How can a binder grip a surface where greasy side chains, backbone polar groups and charges lie side by side? Covering the nonpolar parts is favorable, but each polar group that loses its water needs a new partner. That is the problem posed by this site on a GIY-YIG domain-containing protein, made of strands with neighboring helices and loops. The binder is a nanobody (VHH). Nothing here is measured in a laboratory: structures and outcomes alike are computed predictions.

Target sequence: MTQTPTPSLWLVYMVCCHDGSLYTGITNDLSKRLLAHNAGTASRYTRSRLPVVLAYKESQPTRGKALQREAALKKMSRPQKDRLASPAKT

Starting nanobody: EVQLVESGGGLVKPGGSLRLSCAASGFTSIINLMAWFRQAPGKEREFVSAIDELGNTLYADSVKGRFTISRDNAKNSLYLQMNSLRAEDTAVYYCAATVGFPLRVRNEKGYKYWGQGTLVTVSS

A model of the two together, with the target as the first chain:
């Protein structure tokens, strides 16, 4: 433990649920969080919409920044979220 | 140059099994999402299954319980084990991949890279 790099970066992520809906969250351990979602122990929203797959992630330098970004992403409309996935036109 | 090459298609009887492979080459970034789509003659291309970089999977309802997607990150390979095949599974099967974040995992527009397809025919 003491020699393993401690993850200092937080992630804001979205999962695509079985019904096609998106769930937004934050974590400092994405693998563990996705396992909890698919085990039905992470969120009431995703528990009724399993399975989920990772659909988006972005790094944030702190938990506070991740929470701010999560809140911003949750306010986005579905078309606004779709633009996150698309690169700018060439 | 990025390439996706499918193999393993063929003719099989109803109730039979087939294993599709997709070899990915030329990627310089991790492949965030890999998927199988299929297109039957005269129909739109439809989602079959997806697997993310962590191994989480999603299946179309029509194949759930019969098909199993897997990937080997060390080889950059994608697989589809198809069991209990039916006539309606007859289609060209396409491997798809993206290094981006498609949000709409089931939507073909979320995948930048595509293979040429491999034909699966289920017939008596």
């Amino acid at each position: 433990m003491t020699q393993t790099p401690t993850p200092s970066l937080w992630l804001v992520y979205m999962v695509c649920c079985h019904d096609g809906s998106l769930y937004t969250g934050i974590t400092n351990d994405l693998s563990k969080r996705l396992l909890a979602h698919n085990a039905g122990t992470a969120s009431r929203y995703t528990r009724s919409r399993l399975p989920v797959v990772l659909a988006y992630k972005e790094s944030q330098p702190t938990r506070g920044k991740a929470l701010q970004r999560e809140a911003a992403l949750k306010k986005m409309s579905r078309p606004q979220k779709d633009r996150l996935a698309s690169p700018a036109k060439t | 140059e990025v390439q996706l090459v499918e193999s393993g298609g063929g003719l099989v009887k109803p109730g039979g099994s087939l294993r599709l492979s997709c070899a990915a080459s030329g990627f310089t970034s991790i492949i965030n999402l890999m998927a199988w789509f299929r297109q039957a003659p005269g129909k739109e291309r439809e989602f079959v299954s997806a697997i993310d970089e962590l191994g989480n999977t999603l299946y179309a309802d029509s194949v759930k319980g019969r098909f199993t997607i897997s990937r080997d990150n060390a080889k950059n390979s994608l697989y589809l084990q198809m069991n209990s095949l039916r006539a309606e599974d007859t289609a060209v099967y396409y491997c798809a991949a993206t290094v981006g974040f498609p949000l709409r995992v089931r939507n073909e527009k979320g995948y930048k890279y595509w293979g040429q397809g491999t034909l699966v025919t289920v017939s008596s």

Numbering runs sequentially along each chain rather than by an antibody scheme. Each trial makes its replacements in the baseline, the best design so far, and is compared with it.

## Trial 1: Position 104

In the binder's CDR3 loop, Arg104 lies against target Asp82 and forms a salt bridge with it. What does p.Arg104Tyr do?

Result: The variant underperforms by a wide margin in silico, with no reliable bound arrangement. The lost charge is one possible cause, and a poor fit of the rigid ring beside the target helix is another.

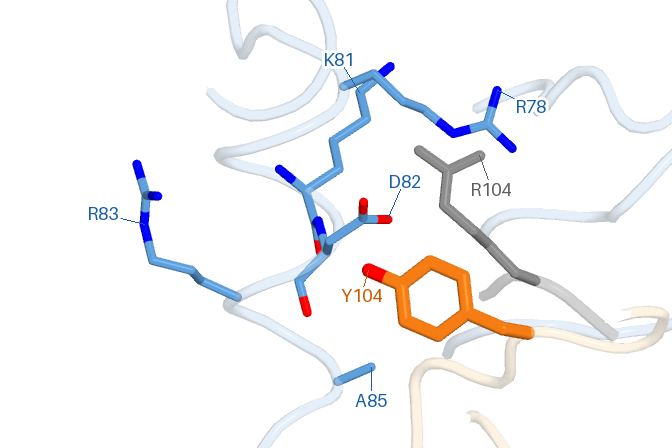
The p.Arg104Tyr variant is overlaid on the baseline pose near target Arg78, Lys81 and Asp82, with the old side chain gray, the new one orange and target residues blue. The close-ups each come from a single predicted structure, whose polar contacts are dashed; some don't hold up in repeat predictions, and the text doesn't count them.

## Trial 2: Positions 54 and 56

In CDR2, binder Leu54 rests on target Leu30, Ser31 and Leu34. Binder Asn56 touches target Leu34 and Val53 and hydrogen-bonds to Asn38. How does p.Leu54His + p.Asn56Gln fare?

Result: In silico the pair falls far below the baseline, and its placement is uncertain. Histidine may be too polar for the leucine patch, and the longer glutamine may misplace its amide, but their effects cannot be separated.

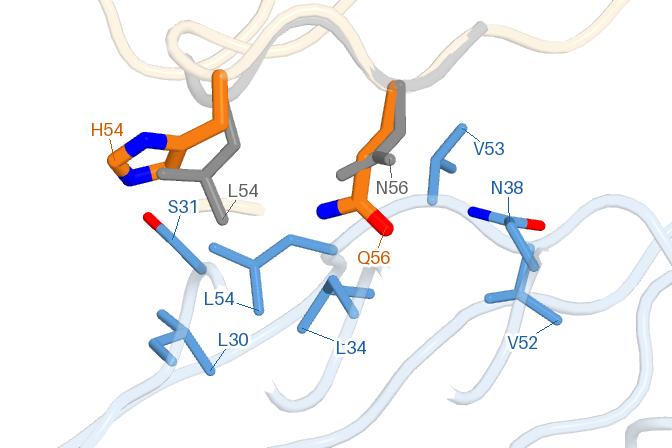
The p.Leu54His + p.Asn56Gln variant is overlaid on the baseline pose beside target Leu30, Ser31, Leu34 and Asn38.

## Trial 3: Position 106

Binder Arg106, in CDR3, hydrogen-bonds to both the backbone and the side chain of His18 in a target loop. What follows from p.Arg106Ser?

Result: The design underperforms severely and yields no trustworthy model of the complex. Serine can form hydrogen bonds, but it is probably too short to make these.

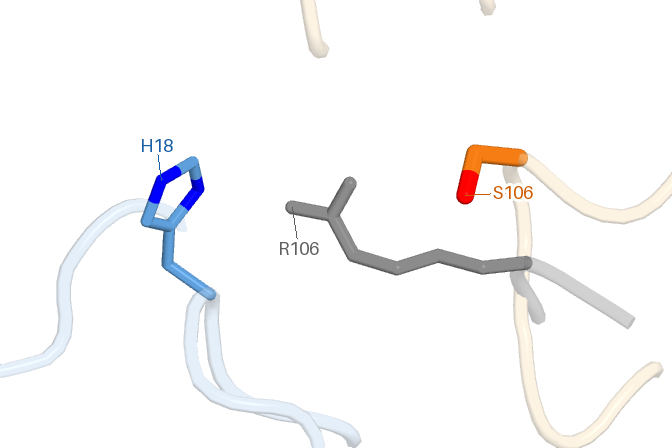
The replacement p.Arg106Ser is shown with target His18.

## Trial 4: Position 101

The ring of binder Phe101, in CDR3, lies against the target strand at Tyr56 and Lys57. How does p.Phe101Tyr compare?

Result: It roughly ties the baseline in silico, so phenylalanine stays. Tyrosine keeps both contacts and also meets target Ala55. The shared ring seems to do the work, with little added by the hydroxyl.

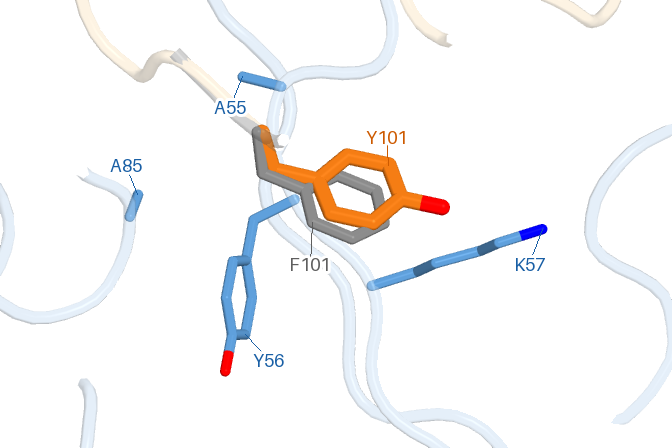
Target Ala55, Tyr56, Lys57 and Ala85 are drawn around p.Phe101Tyr.

## Trial 5: Position 57

Binder Thr57, in CDR2, only grazes target Pro51 and Val53. What is the effect of p.Thr57Ala?

Result: The variant outperforms in silico and becomes the baseline. Alanine grazes the same residues, while binder Leu103 loses its contact with target Met14. These contacts do not explain the gain.

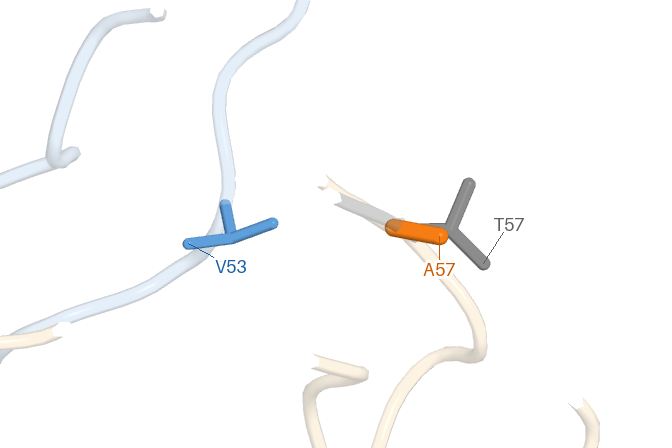
The replacement p.Thr57Ala appears beside target Val53.

## Trial 6: Position 52

Binder Asp52, in CDR2, sits against target Val53 and Leu54 and hydrogen-bonds to the backbone of the latter. What happens with p.Asp52Gly?

Result: Computed performance drops steeply, and the binder cannot be placed with confidence. Removing the side chain probably costs both the packing and a partner for the target's backbone.

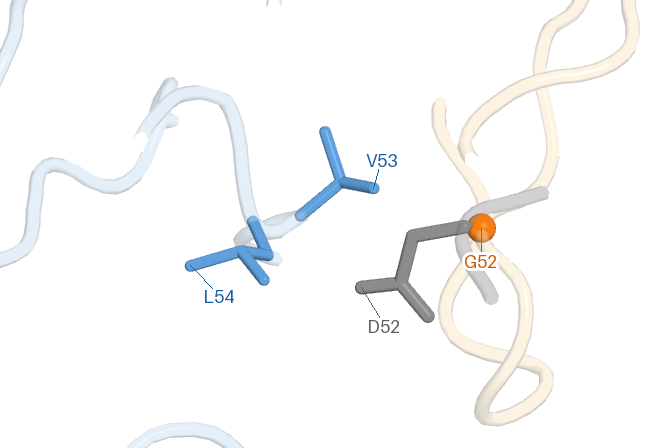
Target Val53 and Leu54 are shown with p.Asp52Gly.

## Trial 7: Leucine at position 52

Leucine branches like aspartate but is nonpolar. Given binder Asp52's packing and hydrogen bond on the target strand, how does p.Asp52Leu fare?

Result: It greatly underperforms in silico, again without a dependable pose. Taken with glycine, this suggests that filling the space is not enough and that the position needs a hydrogen-bond acceptor.

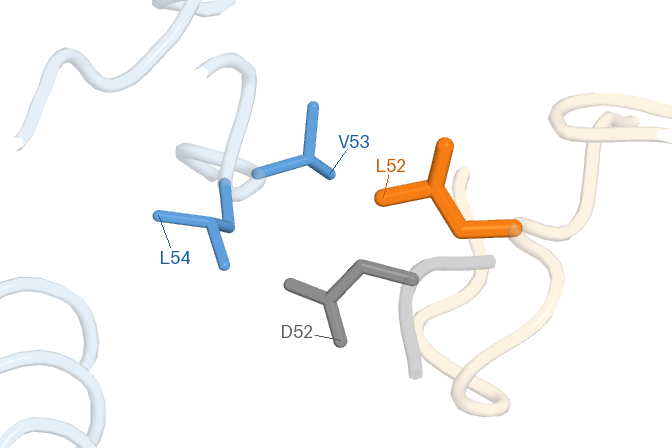
The replacement p.Asp52Leu is drawn next to target Val53 and Leu54.

## Trial 8: Asparagine at position 104

In the current baseline, binder Arg104 only brushes target Arg78 and Asp82. What does p.Arg104Asn change?

Result: The two designs are about level in silico, and arginine is kept. Asparagine makes only a faint contact with target Arg78. A positive charge thus seems dispensable, which points to the bulky ring as the trouble in trial 1, although the baselines differ.

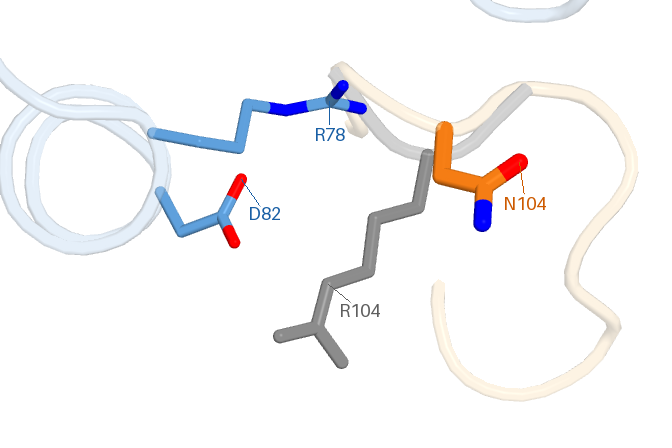
Target Arg78 and Asp82 are drawn with p.Arg104Asn.

## Trial 9: Position 103

Binder Leu103, in CDR3, nestles among target Leu22, Ala55, Tyr56 and Lys81, and its backbone hydrogen-bonds to target Arg78. What comes of p.Leu103Thr?

Result: The variant trails the baseline by a long way, and its predicted placement is unreliable. Shorter and more polar, threonine probably cannot fill this largely nonpolar hollow between strands and helix.

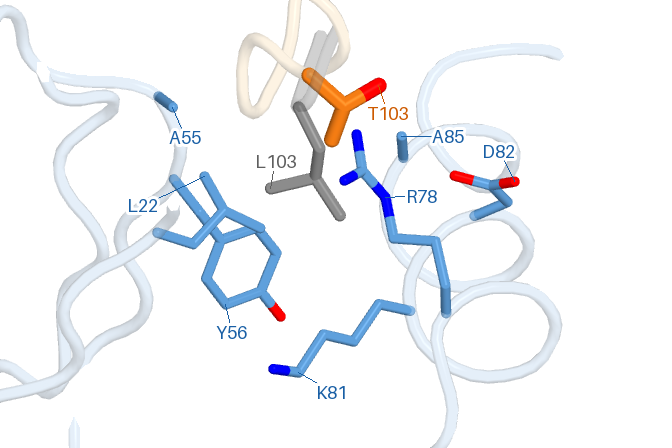
The p.Leu103Thr variant is overlaid on the baseline pose among target Leu22, Ala55, Tyr56, Arg78 and Lys81.

## Trial 10: Positions 100 and 102

In CDR3, binder Gly100 has no consistent target contact, and binder Pro102 just skims target Ala55 and Ala85. How does p.Gly100Arg + p.Pro102Ile compare?

Result: Together the replacements outperform in silico, and both are carried forward. Arg100 reaches target Pro87, while Ile102 lightly touches target Ala55. Binder Leu103 regains target Met14 and loses Tyr56. The added contact may help, as may a change in loop shape once glycine and proline are gone, but neither replacement can be credited alone.

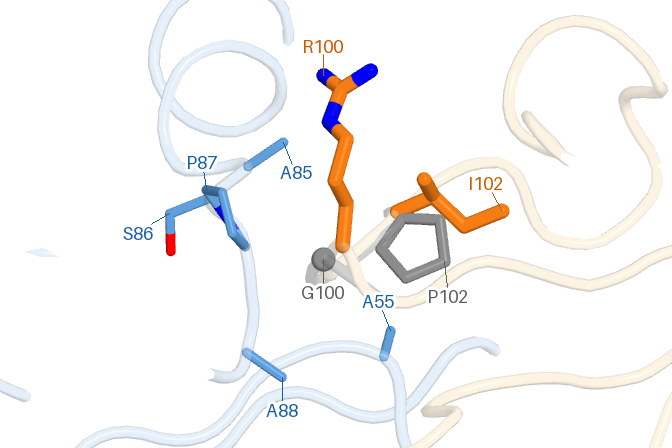
The pair p.Gly100Arg + p.Pro102Ile is shown with target Ala55, Ala85 and Pro87.

## Trial 11: Positions 32 and 56

Binder Asn32, in CDR1, makes no lasting contact with the target. Binder Asn56 still touches target Leu34 and Val53 and bonds to Asn38. What does p.Asn32Leu + p.Asn56Ser do?

Result: The pair underperforms heavily in silico. Leu32 finds no steady partner either. Ser56 keeps the hydrogen bond and the Val53 contact but loses Leu34, and binder Asp52 loses its packing against target Val53. Thinner packing could be responsible, though Leu32 might also disturb its own loop.

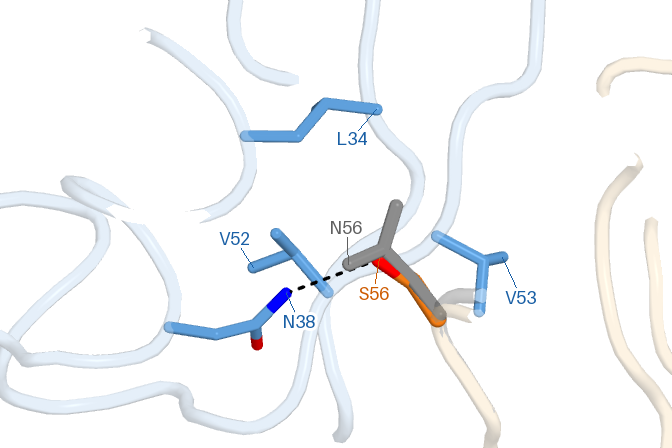
The replacement p.Asn56Ser appears with target Leu34, Asn38, Val52 and Val53.

## Trial 12: Position 52 revisited

With CDR3 now altered, binder Asp52 still lies against target Val53 and Leu54 and bonds to the latter's backbone. How does p.Asp52Leu fare in this setting?

Result: Once more it lands far behind the baseline in silico, with no credible pose. The CDR3 changes apparently cannot make up for losing this polar anchor.

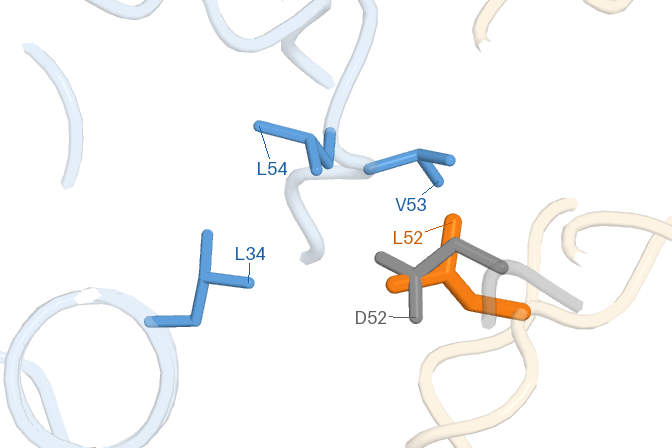
Target Leu34, Val53 and Leu54 are drawn around p.Asp52Leu.

## Trial 13: Aspartate at position 101

Binder Phe101 now covers target Ala55, Tyr56 and Lys57. What happens when p.Phe101Asp puts a negative charge near that lysine?

Result: The variant sharply underperforms, and the modelled complex is too uncertain to read. Any attraction to the lysine probably fails to repay the lost ring and the cost of stripping water from a carboxylate.

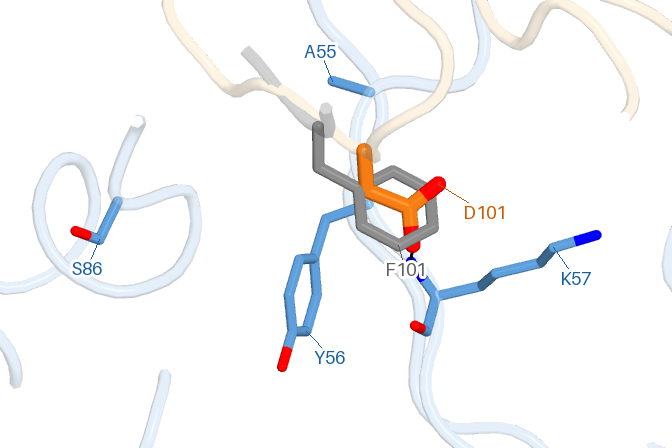
The replacement p.Phe101Asp is shown beside target Ala55, Tyr56 and Lys57.

## Trial 14: Position 100

Binder Arg100 leans on Pro87, in a loop near the end of the target chain. What is the effect of p.Arg100Val?

Result: A large drop follows in silico. Valine has no steady target contact, although binder Arg104 gains one with target Asp82. Arginine's reach may matter, or valine's branching near the backbone may distort the loop, so this does not settle which replacement helps in trial 10.

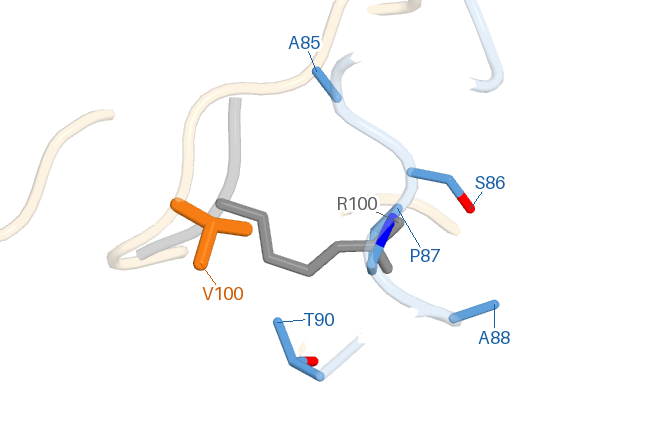
Target Ala85, Ser86, Pro87 and Ala88 are shown with p.Arg100Val.

## Trial 15: Glycine at position 101

The replacement p.Phe101Gly removes the binder ring that covers target Ala55, Tyr56 and Lys57. Where does this variant stand?

Result: It underperforms in silico, though less severely than the aspartate variant. Glycine only grazes target Ala55, Tyr56 and Ala85, while binder Glu53 gains a contact with target Leu54. The series suggests that losing the ring is costly and that putting a negative charge in its place costs more.

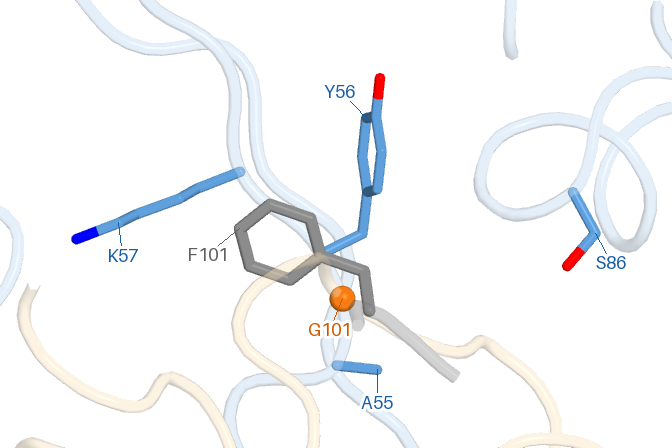
The replacement p.Phe101Gly is drawn near target Ala55, Tyr56 and Lys57.

## Trial 16: Position 33

Binder Leu33, in CDR1, makes only glancing contact with target Leu54. What follows from p.Leu33Met?

Result: Methionine outperforms in silico and joins the baseline. It settles against target Val53. Hydrogen bonds also appear between the backbones of binder Ile102 and target Ala55, and between the backbone of binder Leu103 and target Arg78. The flexible, unbranched side chain plausibly fits the strand better and lets CDR3 seat more closely.

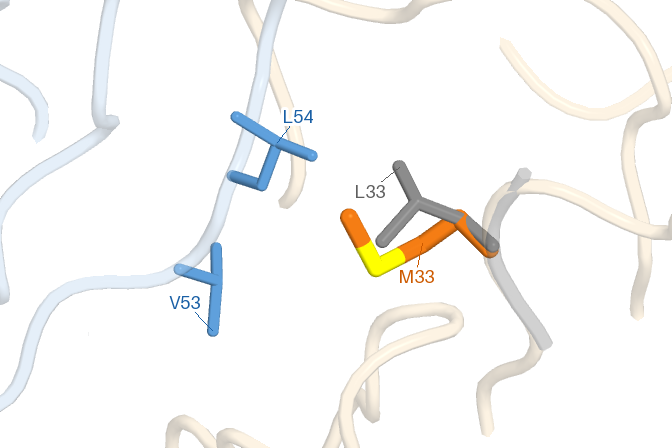
Target Val53 and Leu54 are shown beside p.Leu33Met.

## What this target wants

The best design overall carries p.Leu33Met + p.Thr57Ala + p.Gly100Arg + p.Pro102Ile. It far outperforms the starting nanobody in silico, and its interface is predicted with confidence.

Final nanobody: EVQLVESGGGLVKPGGSLRLSCAASGFTSIINMMAWFRQAPGKEREFVSAIDELGNALYADSVKGRFTISRDNAKNSLYLQMNSLRAEDTAVYYCAATVRFILRVRNEKGYKYWGQGTLVTVSS

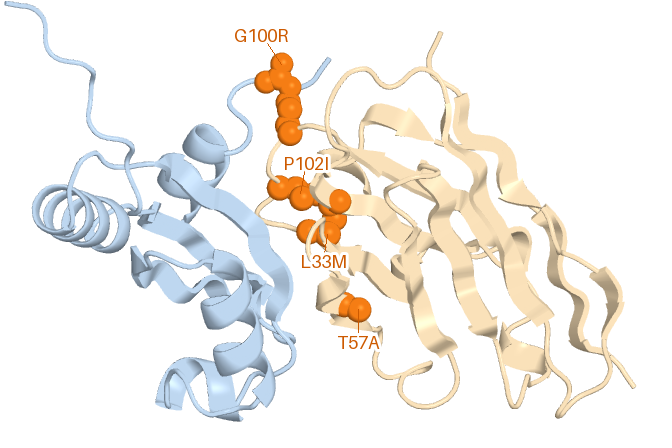
The whole final complex is shown with the target pale blue, the binder pale orange and the side chains that differ from the start as orange spheres.

The predictions favor a binder that covers the target strand from Val53 to Lys57 with nonpolar groups while giving its backbone hydrogen-bond partners. On the binder, that means an aromatic ring at 101, leucine at 103 and flexible methionine at 33, with the Asp52 side chain and the Ile102 backbone supplying the bonds. Toward the edges, they favor long arginines at 106, which bonds to target His18, and at 100, although its Pro87 contact is not evident in the final model. Alanine is preferred to threonine at 57 for no clear reason, and 104 accepts arginine or asparagine.

Binder Leu54 and Asn56 appear to suit the helix around target Leu34, though they are tested only in paired replacements. Binder Glu53, Leu58, Asp61 and Val105 also contact the target but are never varied.

The predictions argue against glycine or leucine at binder position 52, shorter side chains at 100, 103 or 106, tyrosine at 104, and loss of the ring at 101, above all in exchange for a negative charge.